Target: MKELIKEKAGSYFAQGNNCCQGVLMAANDVWHLEISRDVIDAAFFMREGMASGCSCGALVGMEMTLGLLLKKKGIPYQKEHAKALHDAFVKTFGSSCCRVLRKKQGLLERTTQKGCRRITAETAGILYDFITEIGGDPRR
Starting binder: EVQLVESGGGQVETGGSLRLSCQASGSTSSIYYMAWFRQRPGKEREFVATISWRYGLATYGSSVKGRFTISRDNAKSTVYLQMNSLKPEDTAVYYCYARARKGESWGQGTQVTVSS

Computed backbone of the complex, before any changes:
Amino acid sequence: MKELIKEKAGSYFAQGNNCCQGVLMAANDVWHLEISRDVIDAAFFMREGMASGCSCGALVGMEMTLGLLLKKKGIPYQKEHAKALHDAFVKTFGSSCCRVLRKKQGLLERTTQKGCRRITAETAGILYDFITEIGGDPRR
Amino acid sequence: EVQLVESGGGQVETGGSLRLSCQASGSTSSIYYMAWFRQRPGKEREFVATISWRYGLATYGSSVKGRFTISRDNAKSTVYLQMNSLKPEDTAVYYCYARARKGESWGQGTQVTVSS
Repeated sequence: MKELIKEKAGSYFAQGNNCCQGVLMAANDVWHLEISRDVIDAAFFMREGMASGCSCGALVGMEMTLGLLLKKKGIPYQKEHAKALHDAFVKTFGSSCCRVLRKKQGLLERTTQKGCRRITAETAGILYDFITEIGGDPRR
Repeated sequence: EVQLVESGGGQVETGGSLRLSCQASGSTSSIYYMAWFRQRPGKEREFVATISWRYGLATYGSSVKGRFTISRDNAKSTVYLQMNSLKPEDTAVYYCYARARKGESWGQGTQVTVSS
């Protein structure tokens, strides 16, 4: 399941969705969240850190998905959930900002968008692990 | 596999307190989260509290929120349930639960009896 959600997120990104939408759509497929089209459309401007270089759209999509999963599982919201997931992202990538993450990519990676596809996929993996470790999988 | 042993159950008067412990052994590095469930006489097993192992994030059932506190000590592979302001409705067998990479484990249960 972890490798499936990562592949789906990367594939959704490669199909022209942004990294926020890619994470949301992949999670929707794996956990059957019934995410409405309006939510996916609302994520349109999360690309490239809202055109301002921060926050990374994959991170935003991951946090939006966490909120939906906690609601569906019936877990009360706590700000510590959001912070722990945010910090897991930063621990993995070194920053929450697209401009920092893009500077770490090579020129070829930036021009082919392979780096952003990889970040989108890996972010879905981080979300999967986090949900598993807090008992938040709605299908369990 | 993970093995779980509960302790700390007993009898207490209404308004009193008890602290349950659950010690995990075996493949404890693979634990994702631990929890307490209870089964009241004639009722189905119900969720009481859970705590994530890595993050220490706790969630409570509505009937115990504000009265019970779950905590963990990773070094001792132990989870605790502090039960305050106990009511007769809290009388149950309390089960420790662990979810790990290879599946789930249940303790044998410990009886808690709250007298009027």

The target is a redox-active protein from Bacillota, and the binder is a nanobody. Residues are numbered sequentially along each chain shown. The structures and the changes in binding described here are a computational model's predictions, not laboratory observations.

The modelled site joins two helical stretches of the target, one around E80, H81 and A84 and the other running from F130 to I134, with nearby loops that include I75, P76, Q78, G135 and R140. In the starting design, CDR1 of the binder brings Y32 to T132 and E133, and Y33 to G135. CDR2 does most of the work. Its S52 touches I134, R54 forms a salt bridge with E133, Y55 lies against A84, F130 and E133, L57 meets E80 and H81, A58 bonds through its backbone to Q78, and T59 rests on I75 and P76. In CDR3, R99 sits near R140, which carries the same charge. This design is the first current lead.

## Variant 1: Y33→E + Y55→S

What happens when two binder tyrosines give way to an acid and a small alcohol? In the current lead, Y33 in CDR1 packs against G135, while Y55 in CDR2 covers A84, F130 and E133.

Result: The pair is predicted to destabilize the complex severely, so the starting design remains the lead. The model finds no reliable placement for either new side chain. Both mutations remove an aromatic ring from the contact surface, which probably matters, but the pair cannot show which one costs more.

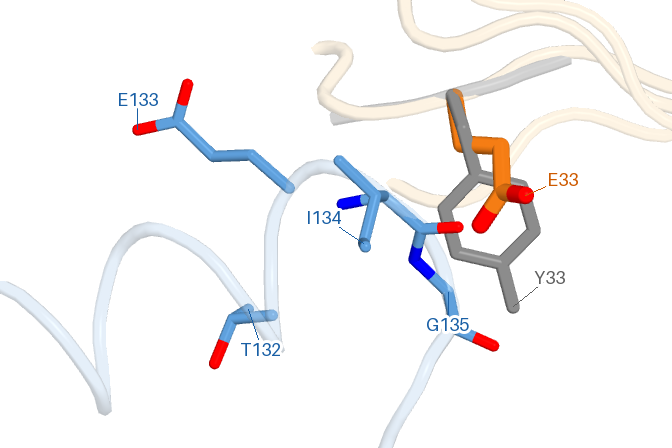
Y33→E laid onto the earlier design's pose, with the old side chain gray, the new one orange and target residues T132, E133, I134 and G135 blue. These views use one predicted model apiece and draw its polar contacts as dashes; some don't hold up in repeat predictions, and the text doesn't count them.

## Variant 2: R99→N

Does removing a positive charge near another positive charge help? R99, in CDR3 of the binder, lies close to R140 of the target.

Result: The variant ranks about level with the current lead, which is kept. N99 makes only slight contact with R140, while the binder's E104 gains a salt bridge to that same arginine. Neutral asparagine should ease the like-charge clash, yet neither this nor the new salt bridge brings a predicted gain.

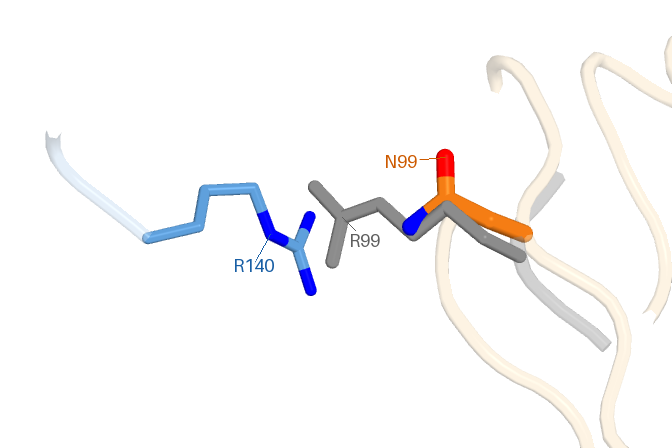
R99→N, with target residue R140 drawn.

## Variant 3: Y55→Q

Can a flexible polar side chain stand in for a tyrosine? Y55 is the CDR2 residue that packs on A84, F130 and E133.

Result: This variant ranks lower, and the lead does not change. Q55 has no dependable position in the model. Glutamine lacks the aromatic face that tyrosine can lay against F130, which is a likely reason for the loss.

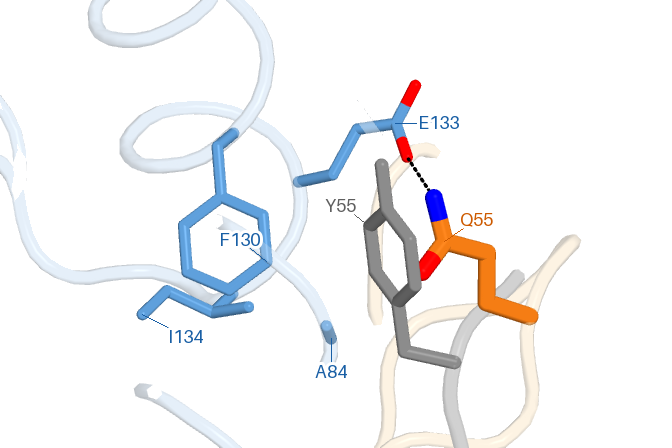
Y55→Q, with target residues A84, F130, E133 and I134 drawn.

## Variant 4: A58→Q

How much side chain does position 58 accept? A58, in CDR2, holds Q78 of the target through a hydrogen bond from its own backbone, not from its side chain.

Result: The mutation is predicted to destabilize the complex, and A58 stays. The model does not place Q58 with confidence, so the fate of the backbone bond is unclear. Glutamine is much larger than alanine, and its bulk may be hard to fit here.

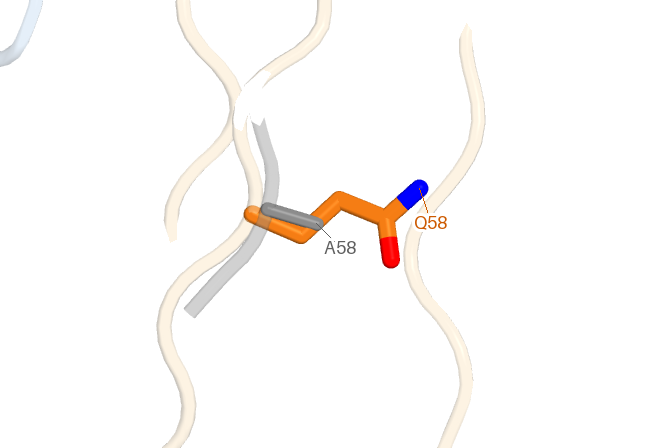
A58→Q, with no target residue close enough to be drawn.

## Variant 5: Y32→L + A58→N

What if CDR1 trades an aromatic residue for an aliphatic one while CDR2 gains a modest polar side chain? Y32 packs on T132 and E133, and A58 makes its backbone hydrogen bond to Q78.

Result: The double variant ranks higher and becomes the current lead, carrying both mutations forward. L32 still packs on E133 but no longer on T132, and N58 keeps the backbone bond to Q78. Elsewhere in the binder, Y33 now reaches E133 and I134, and F47 packs on K73. The smaller leucine may give Y33 room to settle, though the two mutations were not separated, so neither can claim the gain.

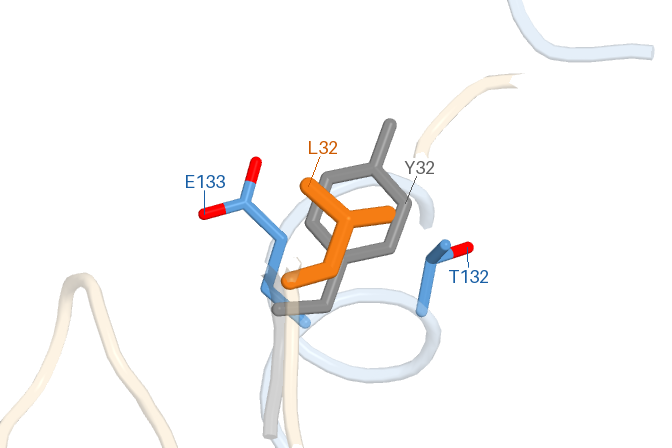
Y32→L, with target residues T132 and E133 drawn.

## Variant 6: T59→S

Does the methyl group of a threonine matter at the rim of CDR2? In the current lead, T59 packs on I75 and H81 and also hydrogen-bonds to H81.

Result: There is essentially no predicted change, and T59 is retained. S59 still packs on I75 and bonds to H81, losing only its packing against H81. Both residues carry a hydroxyl group, which probably explains why the swap is tolerated.

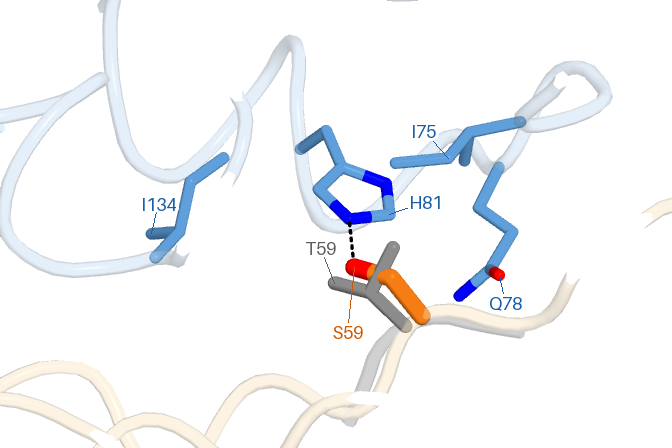
T59→S, with target residues I75, Q78, H81 and I134 drawn.

## Variant 7: L32→N + Y55→W

Here a polar residue enters CDR1 while a larger aromatic enters CDR2. How do they fare together? L32 packs on E133, and Y55 packs on F130, E133 and I134.

Result: The combination ranks lower, so the lead keeps L32 and Y55. N32 hardly meets E133. W55, by contrast, packs on A88, D129, F130 and E133 and hydrogen-bonds to E133. Around them, T50 gains packing on I134 and R54 a salt bridge to D129, but Y33 loses I134 and G135, and S52 loses I134. Polar asparagine is a poor substitute for leucine's greasy surface, but this pair alone does not prove that it causes the loss.

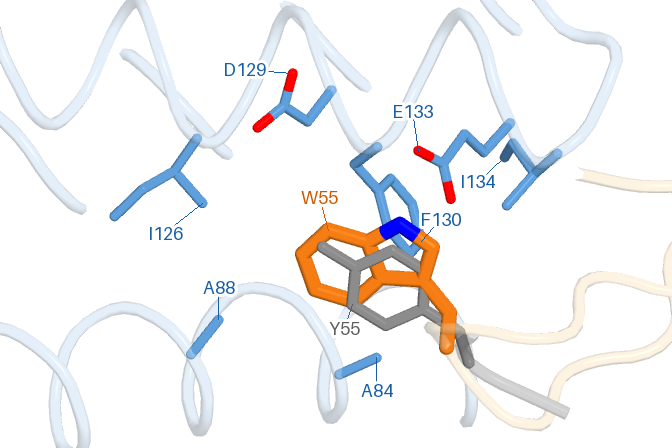
Y55→W, with target residues A84, A88, I126, D129, F130, E133 and I134 drawn.

## Variant 8: Y55→W

And the tryptophan by itself, with L32 left in place? Y55 again starts from its packing on F130, E133 and I134.

Result: W55 is predicted to stabilize the complex and joins the current lead. It keeps all three of those neighbors, adds A88 and gains a hydrogen bond to E133, while R54 gives up its packing on E133. The larger aromatic surface likely helps. Set beside the previous variant, this result also points to N32 as the harmful half of that pair.

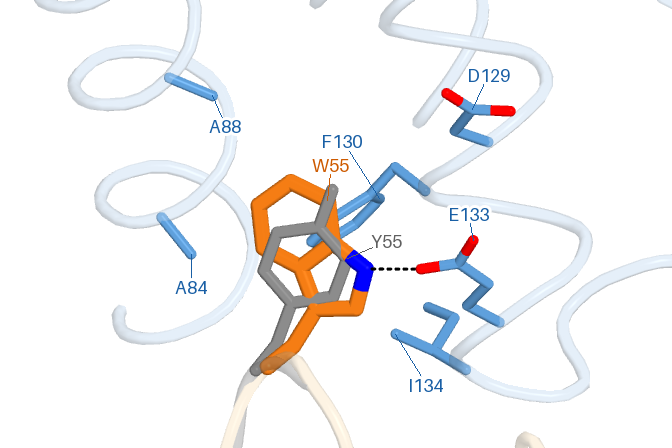
Y55→W, with target residues A84, A88, D129, F130, E133 and I134 drawn.

## Variant 9: R54→E

What does reversing a charge do in CDR2? R54 forms a salt bridge with E133 of the target.

Result: The variant ranks far lower, and R54 stays. E54 has no trustworthy pose. The likely reason is simple: the mutation swaps an attraction for a repulsion, since glutamate and E133 are both negative.

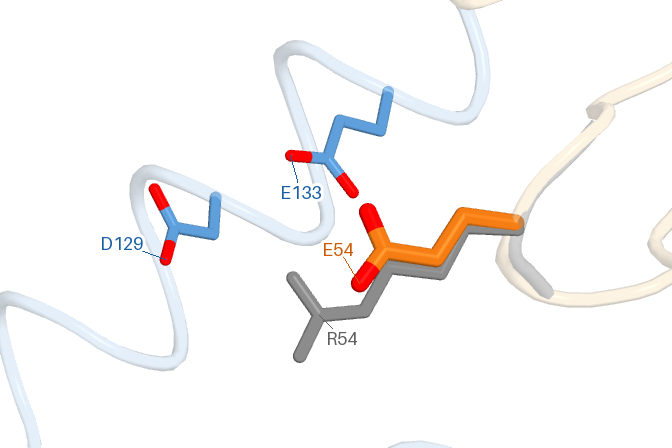
R54→E laid onto the earlier design's pose, with target residues D129 and E133 drawn.

## Variant 10: N58→A + R99→D

Would an acid near R140 pay off while position 58 returns to alanine? N58 bonds to Q78 through its backbone, and R99 faces R140 with a matching charge.

Result: The pair is predicted to destabilize the complex greatly, leaving the lead untouched. Neither A58 nor D99 is placed reliably. Opposite charges at 99 and 140 should attract, but that evidently does not rescue this variant. The contacts do not explain the size of the drop, and the two mutations cannot be told apart.

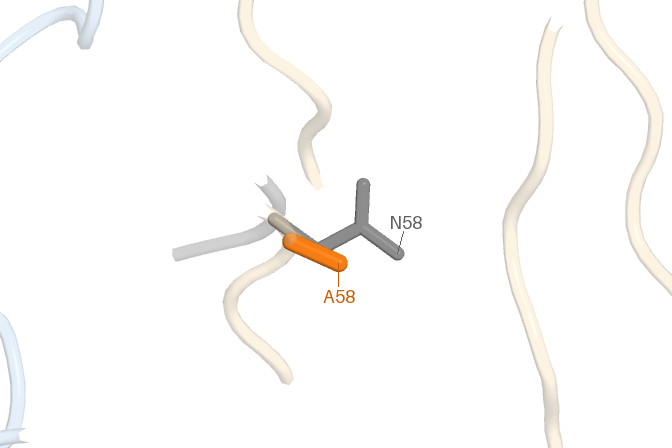
N58→A, with no target residue close enough to be drawn.

## Variant 11: Y33→F + R54→E

Can the acid at 54 fare differently when Y33 also loses its hydroxyl? Y33 packs on E133, I134 and G135, and R54 holds its salt bridge to E133.

Result: The complex is again predicted to be far weaker, and both original residues are kept. The model settles on no firm position for F33 or E54. The like charges of E54 and E133 probably dominate, as R54→E alone fares just as badly in kind. The effect of F33 stays hidden.

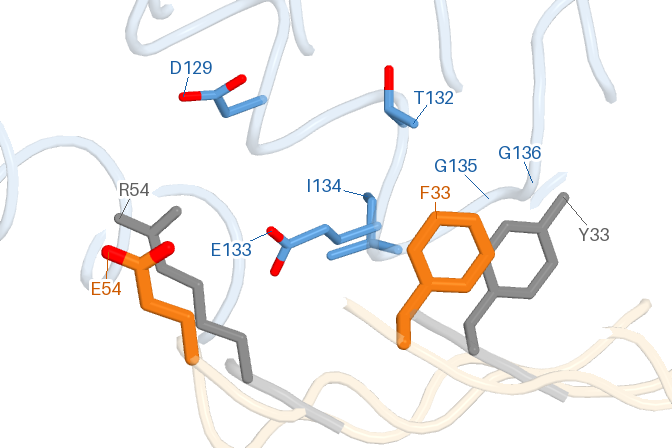
Y33→F + R54→E, with target residues D129, T132, E133, I134, G135 and G136 drawn.

## Variant 12: S52→T + R54→Y

Could an aromatic ring replace the arginine, with a slightly bulkier alcohol beside it? The side chain of S52 hydrogen-bonds to the backbone of E133 and packs on I134, while R54 makes the salt bridge to E133.

Result: This variant ranks far below the current lead, which stands. Neither T52 nor Y54 gets a confident placement. Tyrosine has no positive charge to pair with E133, a probable contributor, although the share owed to T52 is unknown.

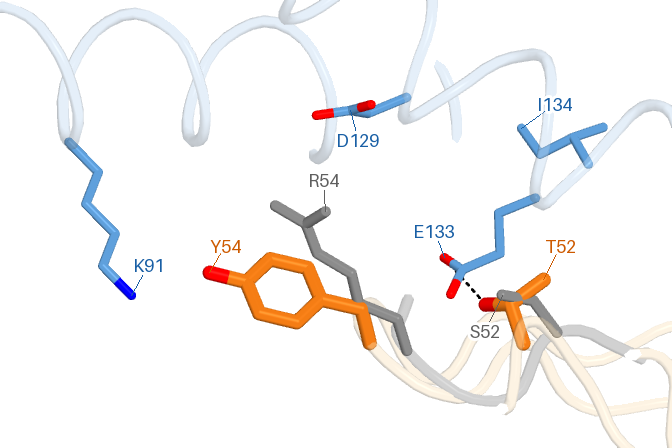
S52→T + R54→Y, with target residues K91, D129, E133 and I134 drawn.

## Variant 13: Y97→K

Does a residue at the edge of the interface have any influence? Y97, in CDR3, only grazes R140.

Result: K97 ranks higher and is carried into the current lead. Its own contact with R140 remains just as slight, and T59 loses its packing on H81. Nothing in these contacts explains the improvement; a lysine near an arginine would not be an obvious gain.

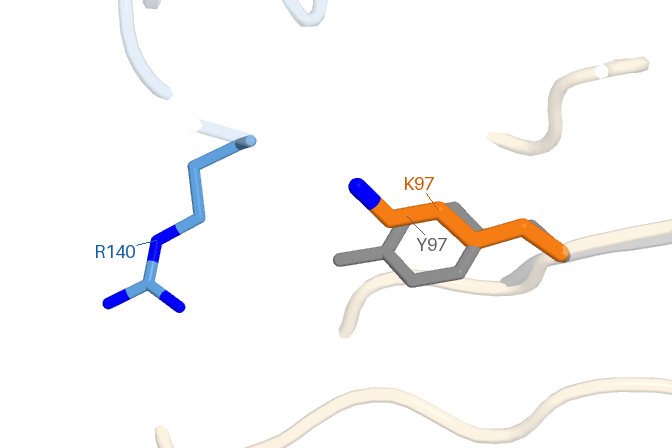
Y97→K, with target residue R140 drawn.

## Variant 14: T50→K

Is there room for a long, charged side chain in the middle of CDR2? The side chain of T50 hydrogen-bonds to the backbone of I134.

Result: The mutation is predicted to destabilize the complex strongly, so T50 remains. K50 still bonds to the backbone of I134, adds a similar bond to G135 and packs there too. Yet Y33 loses I134, F37 loses R140 and F47 loses K73, while R54 ends up near K91, another positive charge. Lysine's greater size probably disturbs its neighbors more than its new bonds repay.

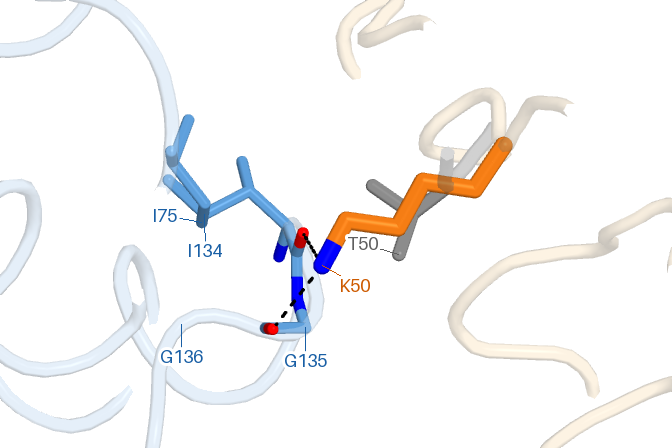
T50→K, with target residues I75, I134, G135 and G136 drawn.

## Variant 15: W55→Y

Does the tryptophan still matter now that K97 is present? W55 packs on A88, F130, E133 and I134 and hydrogen-bonds to E133.

Result: Going back to tyrosine ranks lower, and W55 is kept. Y55 holds on to F130, E133 and I134 but loses A88 and the hydrogen bond, even as T59 regains H81. The smaller ring system covers less of the target, which fits the drop.

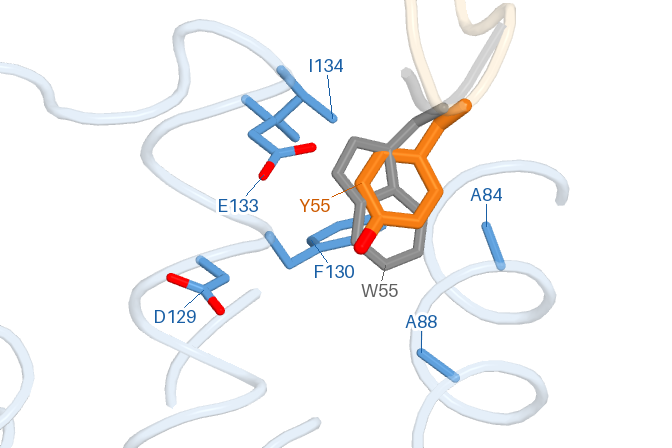
W55→Y, with target residues A84, A88, D129, F130, E133 and I134 drawn.

## Variant 16: K102→R

What about trading one positive residue for another in CDR3? K102 has no lasting contact with the target.

Result: The ranking is about even, and the lead keeps K102. R102 finds no lasting contact either. With the charge preserved and no partner nearby, little change is to be expected.

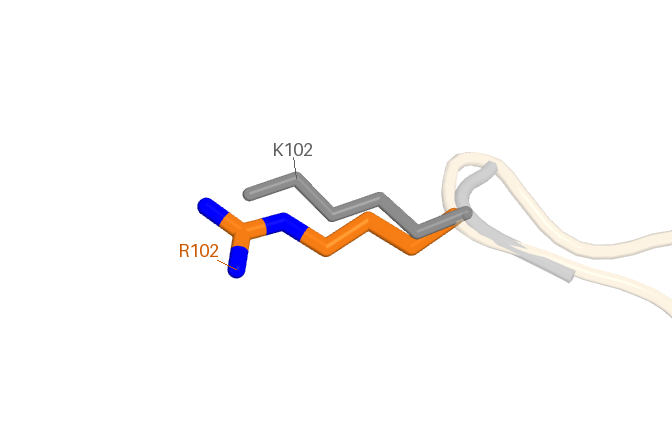
K102→R, with no target residue close enough to be drawn.

## Variant 17: Y33→F

How much does a single hydroxyl group count? Y33 packs on E133, I134 and G135, and phenylalanine keeps the ring but drops the hydroxyl.

Result: The variant ranks lower, and Y33 stays. F33 packs on the same three residues, so the contacts do not account for the loss. The missing polar group is the only chemical difference, but what it does in the complex is not evident.

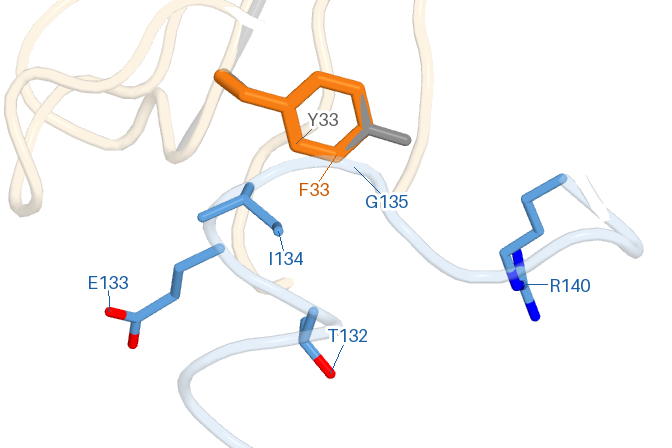
Y33→F, with target residues T132, E133, I134, G135 and R140 drawn.

## Variant 18: Y33→N + T50→I

Can the two loops exchange roles, with a polar residue at 33 and a greasy one at 50? Y33 packs on E133, I134 and G135, and the side chain of T50 bonds to the backbone of I134.

Result: The pair is predicted to weaken the complex greatly, and the current lead holds. The side chain of N33 bonds to the backbone of E133, and I50 packs on I134 and G135. In exchange, L32 loses E133, F37 loses R140 and S52 loses I134. Losing the ring at 33 and the hydroxyl at 50 may both hurt, but their shares cannot be separated.

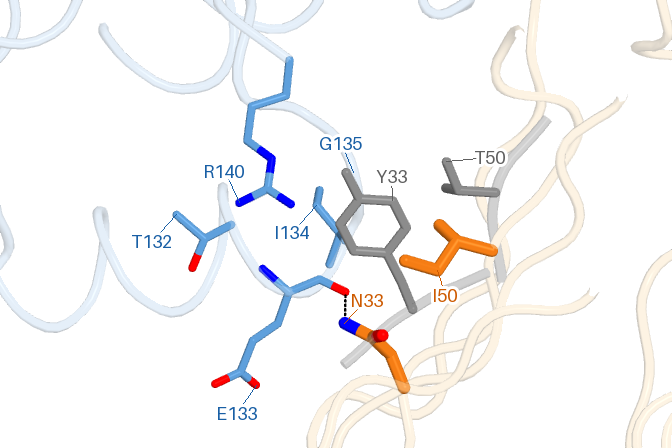
Y33→N + T50→I, with target residues T132, E133, I134, G135 and R140 drawn.

## The final design

The best design overall is the lead that emerged with K97. It differs from the start by Y32→L, Y55→W, A58→N and Y97→K, and it ranks far higher, with a predicted interface of moderate confidence.

Final binder: EVQLVESGGGQVETGGSLRLSCQASGSTSSILYMAWFRQRPGKEREFVATISWRWGLNTYGSSVKGRFTISRDNAKSTVYLQMNSLKPEDTAVYYCKARARKGESWGQGTQVTVSS

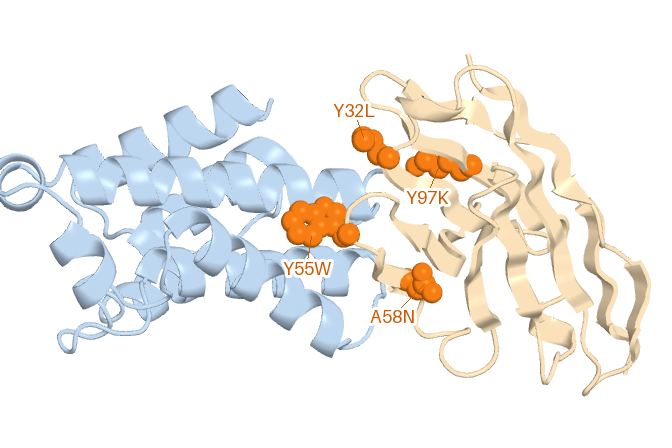
The whole final complex, with the target pale blue, the binder pale orange and the side chains that differ from the start shown as orange spheres.

## What this target wants from a binder

The predictions favor a CDR2 built around E133 and its neighbors. Position 55 wants a large aromatic: tryptophan ranks above tyrosine, and glutamine ranks below tyrosine. Position 54 wants a positive charge to pair with E133. An acid there is strongly disfavored, and tyrosine also fails, though only alongside a change at 52. Position 50 suits a small side chain that can hydrogen-bond to the backbone of I134. Lysine makes that bond too but is too disruptive, while isoleucine was tried only in a poor pair.

In CDR1, position 33 favors tyrosine over phenylalanine, for reasons the contacts leave open; glutamate and asparagine appear only in losing pairs. Position 32 favors leucine over asparagine, but its advantage over tyrosine is unproven because it arrived together with N58. At 58, glutamine is best avoided, while asparagine keeps the backbone bond to Q78. At 59, a small hydroxyl residue, threonine or serine, serves H81 and I75.

CDR3 matters less by contact. Asparagine at 99 and arginine at 102 change little, and lysine at 97 is favored without a clear reason. Above all, the predictions advise against giving up the aromatic surface at 55 or placing a negative charge opposite E133.